# Editing an antibody against a Rhodocyclaceae Mrr domain protein

The target is a restriction endonuclease type IV Mrr domain-containing protein from Rhodocyclaceae.

Target sequence: MLQDVERVWVVQCKSTGHFLSAELHMVRSLRLAGRAPDLECAIETGRIHFDQDFEVFSFFEPPDRVESVSHAKHF

Starting antibody Fv, numbered sequentially along each chain: VH: QVQLVQSGAEVKKPGSSVKVSCKASGYTFTTGSINWVRQAPGQGLEWMGWIRPLEDDTYYNPKFKGRVTITADKSTSTAYMELSSLRSEDTAVYYCARRNVPELGLYWGQGTTVTVSS VL: DIVMTQSPDSLAVSLGERATINCRSSQSLLNKYGVIWLEWYQQKPGQPPKLLIYKASNRASGVPDRFSGSGSGTDFTLTISSLQAEDVAVYYCFHTSSDPYTFGGGTKVEIK

Predicted starting complex, target first:
Amino acid sequence: MLQDVERVWVVQCKSTGHFLSAELHMVRSLRLAGRAPDLECAIETGRIHFDQDFEVFSFFEPPDRVESVSHAKHF
Amino acid sequence: QVQLVQSGAEVKKPGSSVKVSCKASGYTFTTGSINWVRQAPGQGLEWMGWIRPLEDDTYYNPKFKGRVTITADKSTSTAYMELSSLRSEDTAVYYCARRNVPELGLYWGQGTTVTVSS
Amino acid sequence: DIVMTQSPDSLAVSLGERATINCRSSQSLLNKYGVIWLEWYQQKPGQPPKLLIYKASNRASGVPDRFSGSGSGTDFTLTISSLQAEDVAVYYCFHTSSDPYTFGGGTKVEIK
């Protein structure tokens, strides 16, 4: 059975290489980065926090369901 | 509602420094950046620099490098802009501004008039 | 640095007529996400600037329909379709595509 996945986006500060977490902390690990549900949300998040000094990236992962083991949080 | 309230008008002599405050409220102060913009009488808008209070990170417009210092105090949600070695050409209204949702355009403080005269 | 050039420096327009303000950037403002970080601000005497247009063409909340923004790449236009007395102001374009950020020189709009 194929596992359900969703596309998520993360926001990375270009000058530091660090990611923005859902709690609005700078984190070094992609695992701890905040997840945005679509490109526009990621861009808006990057814009308000870093103006132009950001990039966004996407990848696929299982949806954030009611699980205690999730290491990432959505924005 | 986002509010940026600036300190009052100042009269300064050439060669001195001025420090303008910008107290923020209505949002989490460590989100985003505070920009500083000035406008000389009858002139256009001139962007001076920004601070990101979360990282205490700054960028200064090269035109002001060496004379401008932007700081933030997270405990009081207040940003500061200090301009040193003042000249008569620094007579201007100084604004702080920050991006606000949903449009992400700048929302401005009321402005602080700084007059530099002998 | 990206230079923002506005034209004209001043513009006199009869009430109810169209005012057109141009802004040109020295480099394209279109980023790799297809977004243009260009804004238009209105400033009336004794007041701070007020956001009119964001992302080149989107009207900010509370801005009347007569204001519209257009353009792409390096050439941008603010249009006031039917000038009203309360539209007398100085208008600025502003980019935040790269540091340093820069304003256009401004366009003063007056009633003819």
């Amino acid at each position: 059975m194929l596992q359900d996945v969703e596309r998520v986006w993360v926001v990375q500060c270009k000058s530091t290489g660090h990611f923005l977490s859902a709690e609005l902390h700078m984190v070094r690990s992609l695992r701890l980065a905040g997840r945005a549900p679509d490109l526009e949300c990621a861009i808006e998040t990057g814009r308000i926090h870093f103006d132009q000094d950001f990039e966004v990236f996407s990848f696929f992962e299982p949806p954030d369901r009611v699980e205690s083991v999730s290491h990432a949080k959505h924005f | 509602q986002v509010q940026l309230v600036q300190s009052g008008a100042e009269v300064k002599k050439p060669g001195s420094s001025v420090k303008v405050s910008c107290k923020a409220s209505g949002y989490t102060f460590t989100t985003g950046s505070i920009n500083w913009v000035r406008q000389a009488p009858g002139q256009g808008l001139e962007w001076m620099g920004w601070i990101r209070p979360l990282e205490d990170d700054t960028y200064y417009n090269p035109k002001f490098k060496g004379r401008v210092t932007i700081t933030a105090d997270k405990s009081t949600s207040t940003a500061y802009m200090e301009l040193s070695s003042l000249r008569s050409e620094d007579t201007a209204v100084y604004y702080c501004a920050r991006r606000n949702v949903p449009e992400l355009g700048l929302y401005w403080g009321q402005g602080t008039t700084v007059t530099v005269s002998s | 640095d990206i230079v923002m050039t506005q034209s004209p420096d001043s513009l006199a327009v009869s009430l109810g007529e169209r005012a057109t303000i141009n802004c040109r950037s020295s480099q394209s403002l279109l980023n790799k996400y297809g977004v243009i970080w260009l804004e238009w601000y209105q400033q009336k005497p004794g007041q701070p600037p007020k956001l009119l247009i964001y992302k080149a063409s989107n009207r900010a909340s509370g801005v009347p329909d007569r204001f519209s923004g257009s353009g792409s790449g390096t050439d941008f236009t603010l249009t006031i379709s039917s000038l009203q007395a309360e539209d007398v102001a100085v208008y600025y374009c502003f980019h935040t595509s790269s540091d340093p950020y820069t304003f256009g020189g401004g366009t003063k709009v007056e009633i003819k």

Every structure and binding outcome here is a computational prediction, not a measurement.

## Trial 1: heavy-chain E55Y; light-chain K32R, W37Y

Q: Would you predict a stronger or weaker binder than the parent, our starting design?

A: Much weaker, by prediction. In the parent, heavy-chain E55 rests on target M26, light-chain K32 pairs with target E55, and light-chain W37 covers target I43 and R47. The variant has no reliable pose, so the cause is unclear.

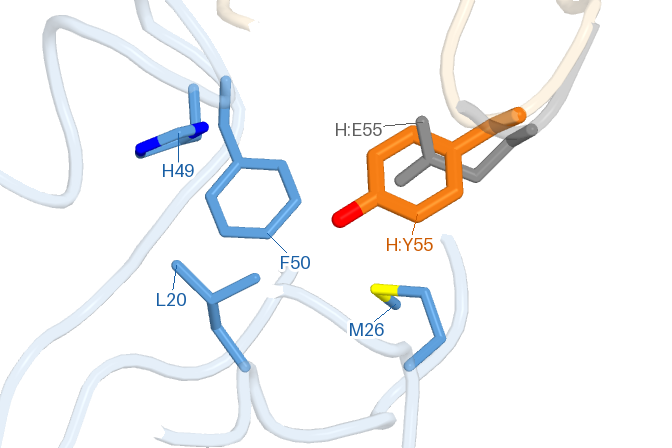
Heavy-chain E55Y near target M26, H49 and F50, with the old side chain gray, the new orange and target residues blue. Here and below, any dashes link polar atoms that lie close in one sampled model; the description keeps to bonds found in a majority of the models.

## Trial 2: heavy-chain R98D, R99N; light-chain E39R

Q: Good idea or bad idea for binding?

A: Bad idea; predicted binding drops sharply, with no dependable pose. Heavy-chain R98 only grazes the target, but the parent's salt bridges from heavy-chain R99 to target D51 and light-chain E39 to target R47 become impossible. E39R may also repel that arginine.

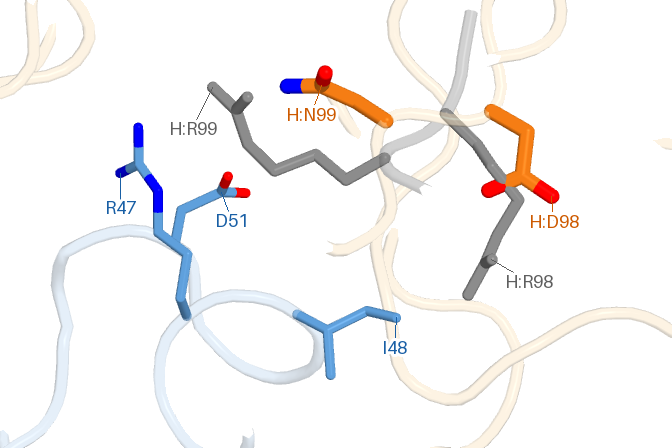
Heavy-chain R98D and R99N overlaid on the parent's pose, near target R47, I48 and D51.

## Trial 3: light-chain K32A, E39Y, Y101R

Q: A colleague expects poorer binding than the parent's. Do the predictions agree?

A: Yes, far poorer, and the pose is uncertain. The edits remove the charges pairing with target E55 and R47, and the ring lying against target D51 and Q52. Any of these losses could matter.

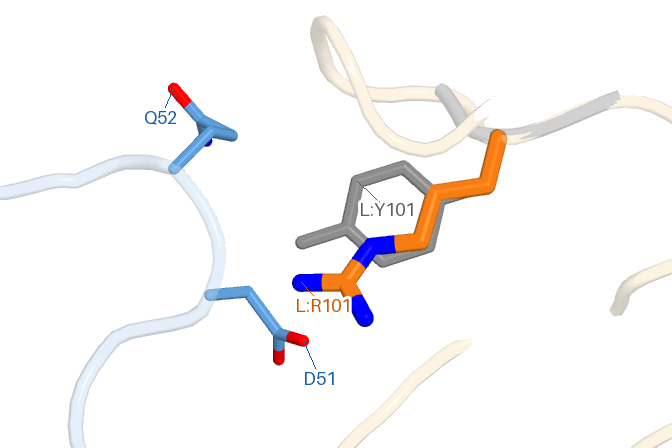
Light-chain Y101R overlaid on the parent's pose, near target D51 and Q52.

## Trial 4: heavy-chain L54Y, R99Y, L106Y

Q: With these edits, would you expect a stronger or weaker binder?

A: Stronger, by prediction. In heavy-chain CDR3, Y99 gives up arginine's salt bridge to target D51 but packs on target R47 and I48, plausibly relieving repulsion from R47. Y106 hydrogen-bonds to R47, where leucine had no steady contact. In CDR2, Y54 extends packing from target M26 to H25 and bonds to M26's backbone. Credit cannot be divided, and all three edits enter the new parent.

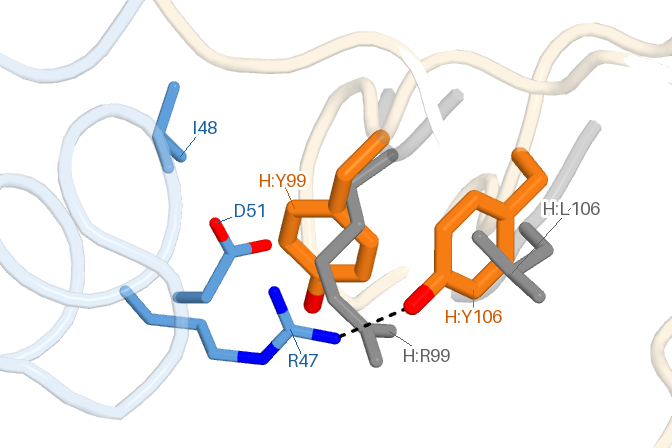
Heavy-chain R99Y and L106Y near target R47, I48 and D51.

## Trial 5: heavy-chain W50K; light-chain Y33L, S97Y

Q: Are these edits a good or bad idea?

A: Bad; modelled binding falls steeply, and no clear pose emerges. Heavy-chain W50 and light-chain S97 only brush the target in the parent. Light-chain Y33, in CDR1, packs on target I43 and V56 and hydrogen-bonds to V56's backbone, so losing its ring and hydroxyl is one plausible cause.

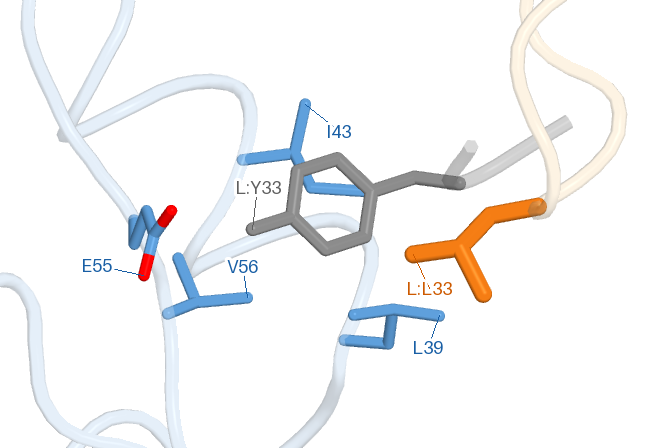
Light-chain Y33L overlaid on the parent's pose, near target I43 and V56.

## Trial 6: heavy-chain W50F, V101W, P102N

Q: Is my colleague right to expect weaker binding?

A: Yes, predicted binding is much weaker, without a trustworthy pose. The parent's heavy-chain P102 packs on target E44, while W50 and V101 contribute little contact. Adding bulk and removing proline might reshape CDR3.

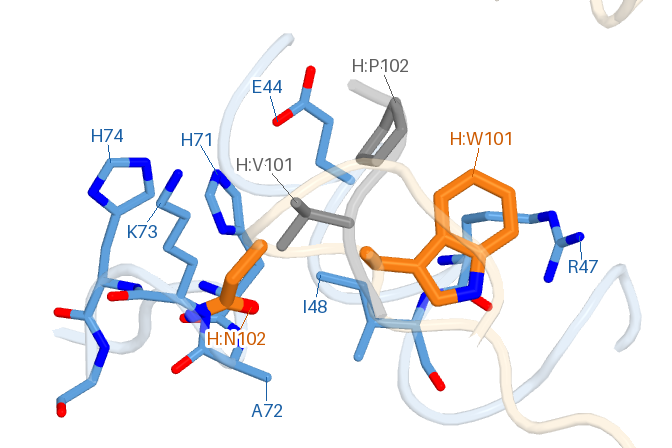
Heavy-chain V101W and P102N overlaid on the parent's pose, near target E44, R47 and I48.

## Trial 7: heavy-chain W50Y, E55L, V101Q

Q: Would you call this variant a stronger or weaker binder?

A: Stronger, in the prediction. Heavy-chain Y50 packs on target D51, which tryptophan only skimmed, and light-chain Y101 gains a hydrogen bond to D51. Heavy-chain L55 trades contacts with target H18 and M26 for T16, while Q101, like valine, just grazes target I48. A closer fit around D51 may explain the gain. This variant becomes the parent.

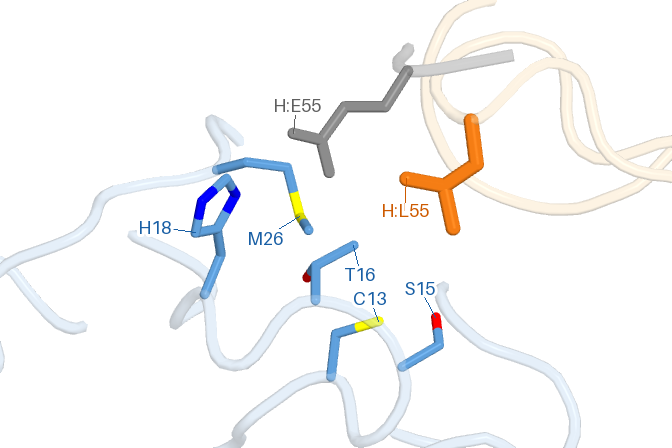
Heavy-chain E55L near target T16, H18 and M26.

## Trial 8: heavy-chain S33T, Y50W; light-chain T96L

Q: Good or bad for binding?

A: Bad; computed binding drops greatly and the pose shifts. Heavy-chain T33 touches target D51 without serine's hydrogen bond, and W50 loses tyrosine's packing there. Light-chain L96 still contacts target R47 but has no hydroxyl to offer, and heavy-chain Y106 loses its bond to R47. These charged residues seem to prefer well-placed polar partners.

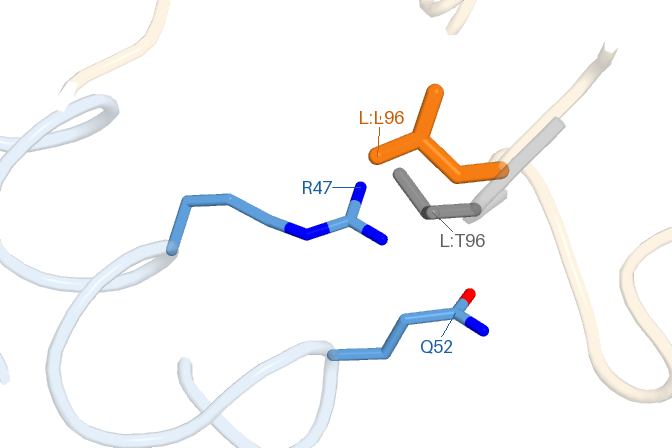
Light-chain T96L near target R47 and Q52.

## Trial 9: heavy-chain T31W, Y54Q, Q101S

Q: My colleague thinks this variant binds more poorly. Is that the prediction?

A: No, it is predicted to bind more strongly. Heavy-chain Q54 keeps tyrosine's packing on target M26 and adds hydrogen bonds to target H49 and the L24 backbone, as suits an amide that can both donate and accept. Heavy-chain W31 covers target L24 and H49 as threonine did, and S101 remains peripheral. The new bonds may help, though no edit is isolated. All three pass into the new parent.

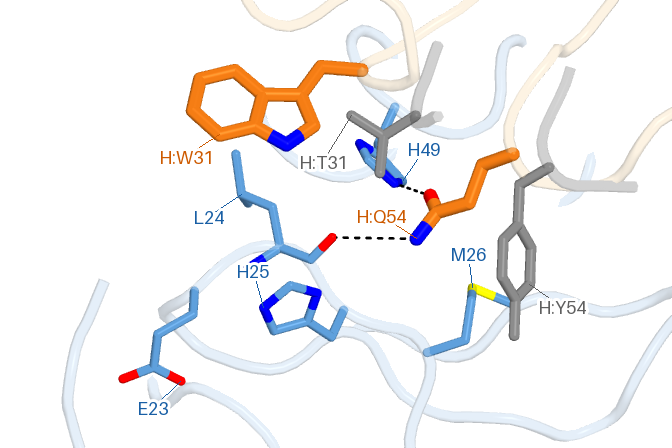
Heavy-chain T31W and Y54Q near target L24, M26 and H49.

## Trial 10: heavy-chain Y106F; light-chain K55V, Y101K

Q: Do these edits make a stronger or weaker binder?

A: Weaker, as modelled. Heavy-chain F106 lacks the hydroxyl that bonds to target R47, and light-chain V55, in CDR2, loses lysine's salt bridges to target E40 and E44. Light-chain K101 replaces tyrosine's packing and hydrogen bond at target D51 with a salt bridge, apparently too little compensation.

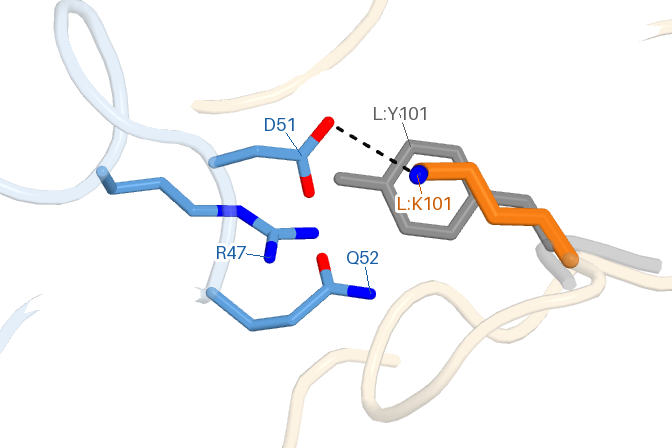
Light-chain Y101K near target R47, D51 and Q52.

## Trial 11: heavy-chain Y99L, E103L; light-chain W37F

Q: Is this combination a good idea?

A: No, predicted binding drops. Heavy-chain E103L removes a negative charge beside target E44, but L99 loses tyrosine's hold on target R47 and I48. Light-chain F37 keeps R47 but no longer reaches target I43. Lost packing along this helix seems to outweigh the charge relief and new hydrogen bonds elsewhere.

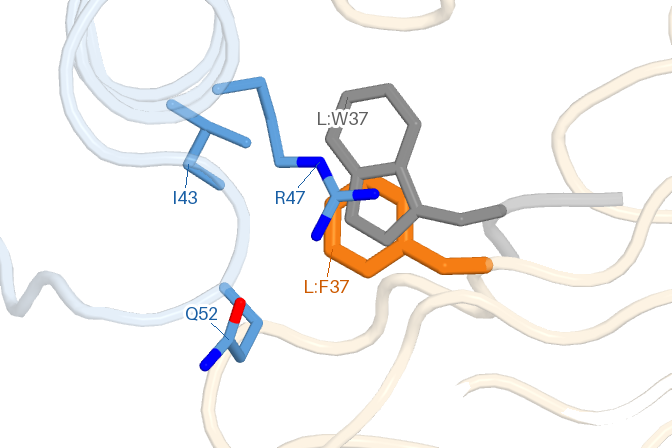
Light-chain W37F near target I43 and R47.

## Trial 12: heavy-chain Y99Q, Y106E; light-chain Y33W

Q: Would a colleague who expects poorer binding match the prediction?

A: Yes, and the predicted loss is large. Heavy-chain Q99 swaps ring packing for a bond to target R47's backbone, and E106 makes no steady contact despite a charge that could complement R47. Light-chain W33 spreads onto target L39 and F54 but loses the bond to V56's backbone. Broader coverage evidently fails to offset these losses.

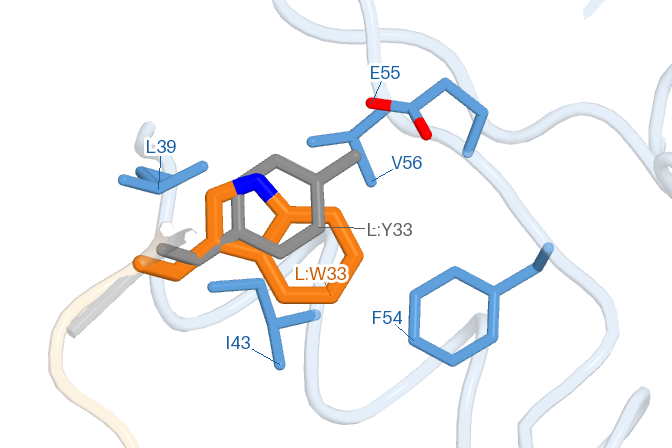
Light-chain Y33W near target L39, I43, F54 and V56.

## Trial 13: heavy-chain Y99F; light-chain K55Y, Y101W

Q: Would you expect stronger or weaker binding here?

A: Much weaker by prediction, with no credible pose. Heavy-chain position 99 keeps a ring but loses its hydroxyl. The light-chain edits remove the charge facing target E40 and E44 and the tyrosine bonded to target D51. Aromatic character alone appears insufficient.

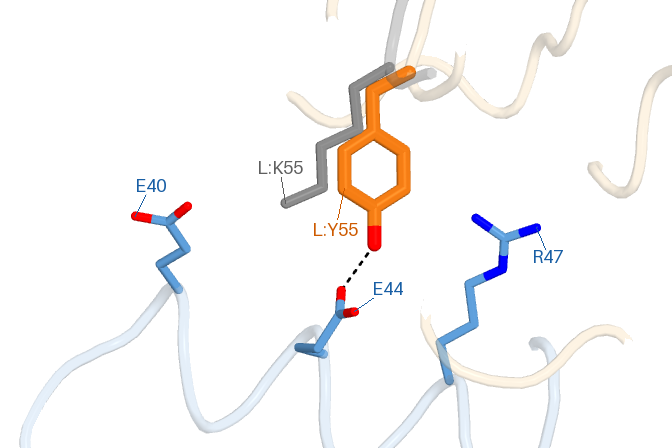
Light-chain K55Y near target E40, E44 and R47.

## Trial 14: heavy-chain W31T, Y99R, N100I

Q: Good idea or bad idea?

A: Bad; expected binding falls sharply. Heavy-chain T31 still packs on target L24 and H49, and I100, like asparagine, only brushes target I48. Heavy-chain R99 replaces ring packing with a positive charge beside target R47, and Y106 loses its bond there, making repulsion a likely contributor.

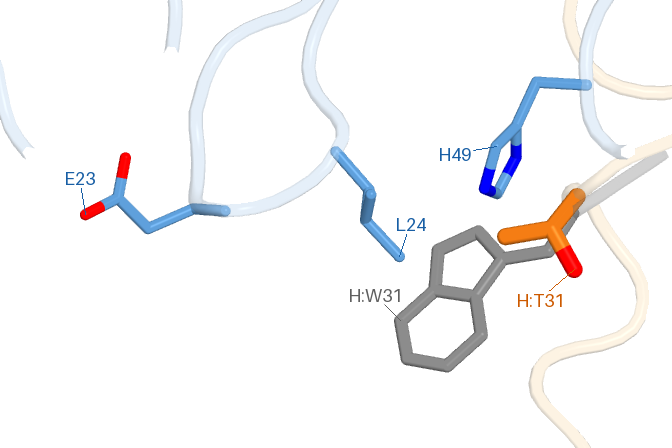
Heavy-chain W31T near target L24 and H49.

## Trial 15: heavy-chain S33R, Y59W; light-chain Y33D

Q: My colleague suspects weaker binding. What is predicted?

A: Far weaker binding, with the pose unresolved. Heavy-chain Y59 is marginal in the parent, but arginine may not fit where heavy-chain S33 bonds to target D51. Light-chain D33 also offers a charge to hydrophobic target I43 and V56, in place of a ring.

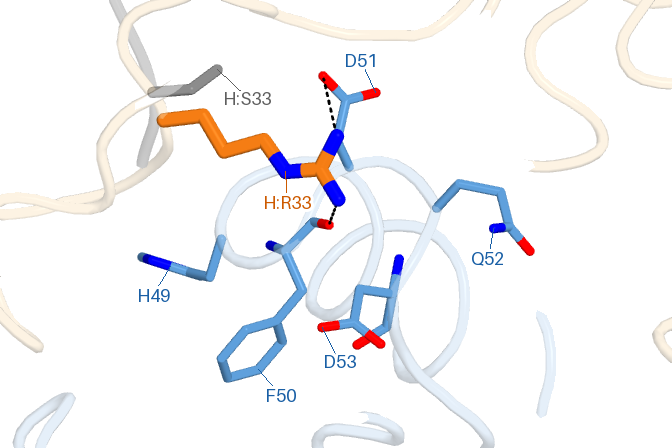
Heavy-chain S33R near target F50, D51 and Q52.

## Trial 16: heavy-chain Y99R, P102S; light-chain W37Y

Q: Is the resulting binder stronger or weaker?

A: Much weaker, as computed. Heavy-chain R99 again sits near the like charge of target R47, and Y106's bond is lost. Heavy-chain S102 gives up proline's contact with target E44. Light-chain Y37, like phenylalanine earlier, keeps target R47 but misses I43, suggesting that spanning both takes tryptophan's larger ring.

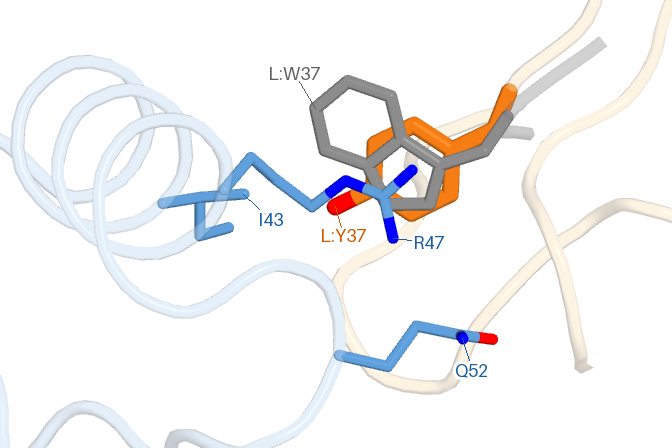
Light-chain W37Y near target I43 and R47.

## Trial 17: heavy-chain R52K, Q54Y, P102L

Q: Are these changes good or bad for binding?

A: Bad, with a large predicted drop. Heavy-chain K52 keeps the salt bridge to target D53 but loses arginine's bond to the F50 backbone. Heavy-chain Y54 bonds to the target's L24 and M26 backbone but leaves H49, and L102 loses target E44. Tyrosine 54 served in earlier parents, so the other edits may matter more.

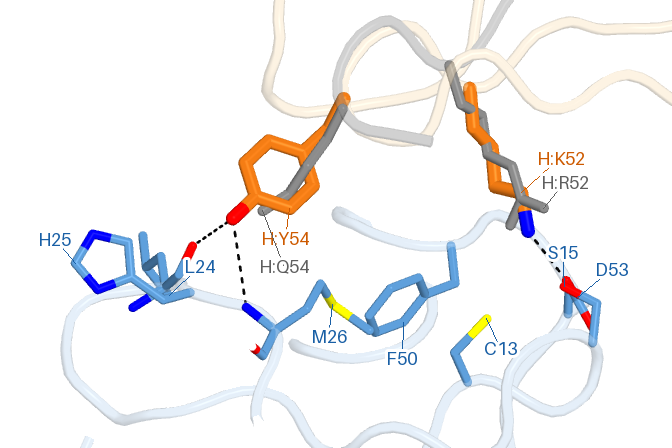
Heavy-chain R52K and Q54Y near target L24, M26, F50 and D53.

## Trial 18: heavy-chain S33G, Q54S; light-chain K32I

Q: Is a colleague correct to predict poorer binding than the parent's?

A: Yes, modelled binding is far poorer and the pose moves. Heavy-chain G33 cannot make serine's bond to target D51, and S54 seems too short to reach target L24 and H49. Light-chain I32 loses the salt bridge to target E55.

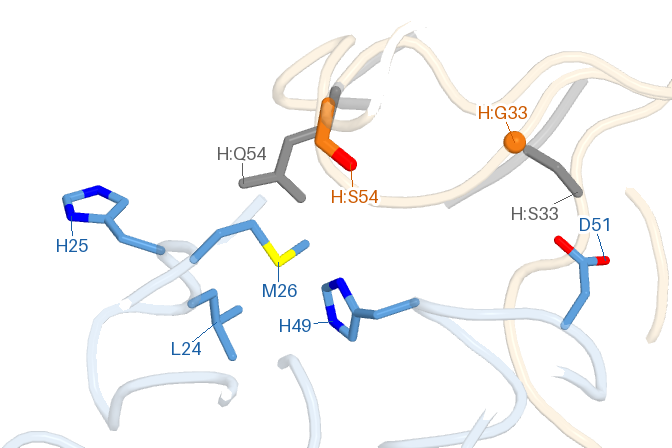
Heavy-chain Q54S and S33G near target L24, M26, H49 and D51.

## What this target wants

The best design comes from trial 9, with a confident modelled interface and far better predicted binding than the start. It carries heavy-chain T31W, W50Y, L54Q, E55L, R99Y, V101S and L106Y, with the light chain unchanged.

Final sequence: VH: QVQLVQSGAEVKKPGSSVKVSCKASGYTFTWGSINWVRQAPGQGLEWMGYIRPQLDDTYYNPKFKGRVTITADKSTSTAYMELSSLRSEDTAVYYCARYNSPELGYYWGQGTTVTVSS VL: DIVMTQSPDSLAVSLGERATINCRSSQSLLNKYGVIWLEWYQQKPGQPPKLLIYKASNRASGVPDRFSGSGSGTDFTLTISSLQAEDVAVYYCFHTSSDPYTFGGGTKVEIK

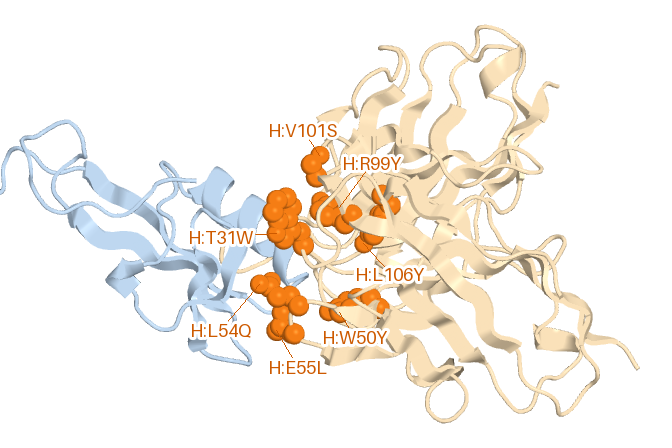
The final complex, with the target pale blue, the binder pale orange and side chains that differ from the start as orange spheres.

Because edits come in groups, individual preferences are inferences. Along the target helix bearing I43, R47 and I48, the predictions favor aromatic side chains: heavy-chain Y99 and light-chain W37 for packing, heavy-chain Y106 to bond to R47, and light-chain Y33 to reach across to target V56. Heavy-chain P102 supplies compact packing on target E44.

Around target D51, they favor small, polar heavy-chain S33, flanked by heavy-chain Y50 and light-chain Y101. Target L24, M26 and H49 suit heavy-chain Q54's amide, with W31 alongside. Positive charges fit at heavy-chain R52, facing target D53, and at light-chain K32 and K55, facing target E55 and the E40/E44 pair respectively.

The predictions argue against placing positive charge beside target R47, shrinking the rings on that helix, or stripping the polar groups that anchor the interface.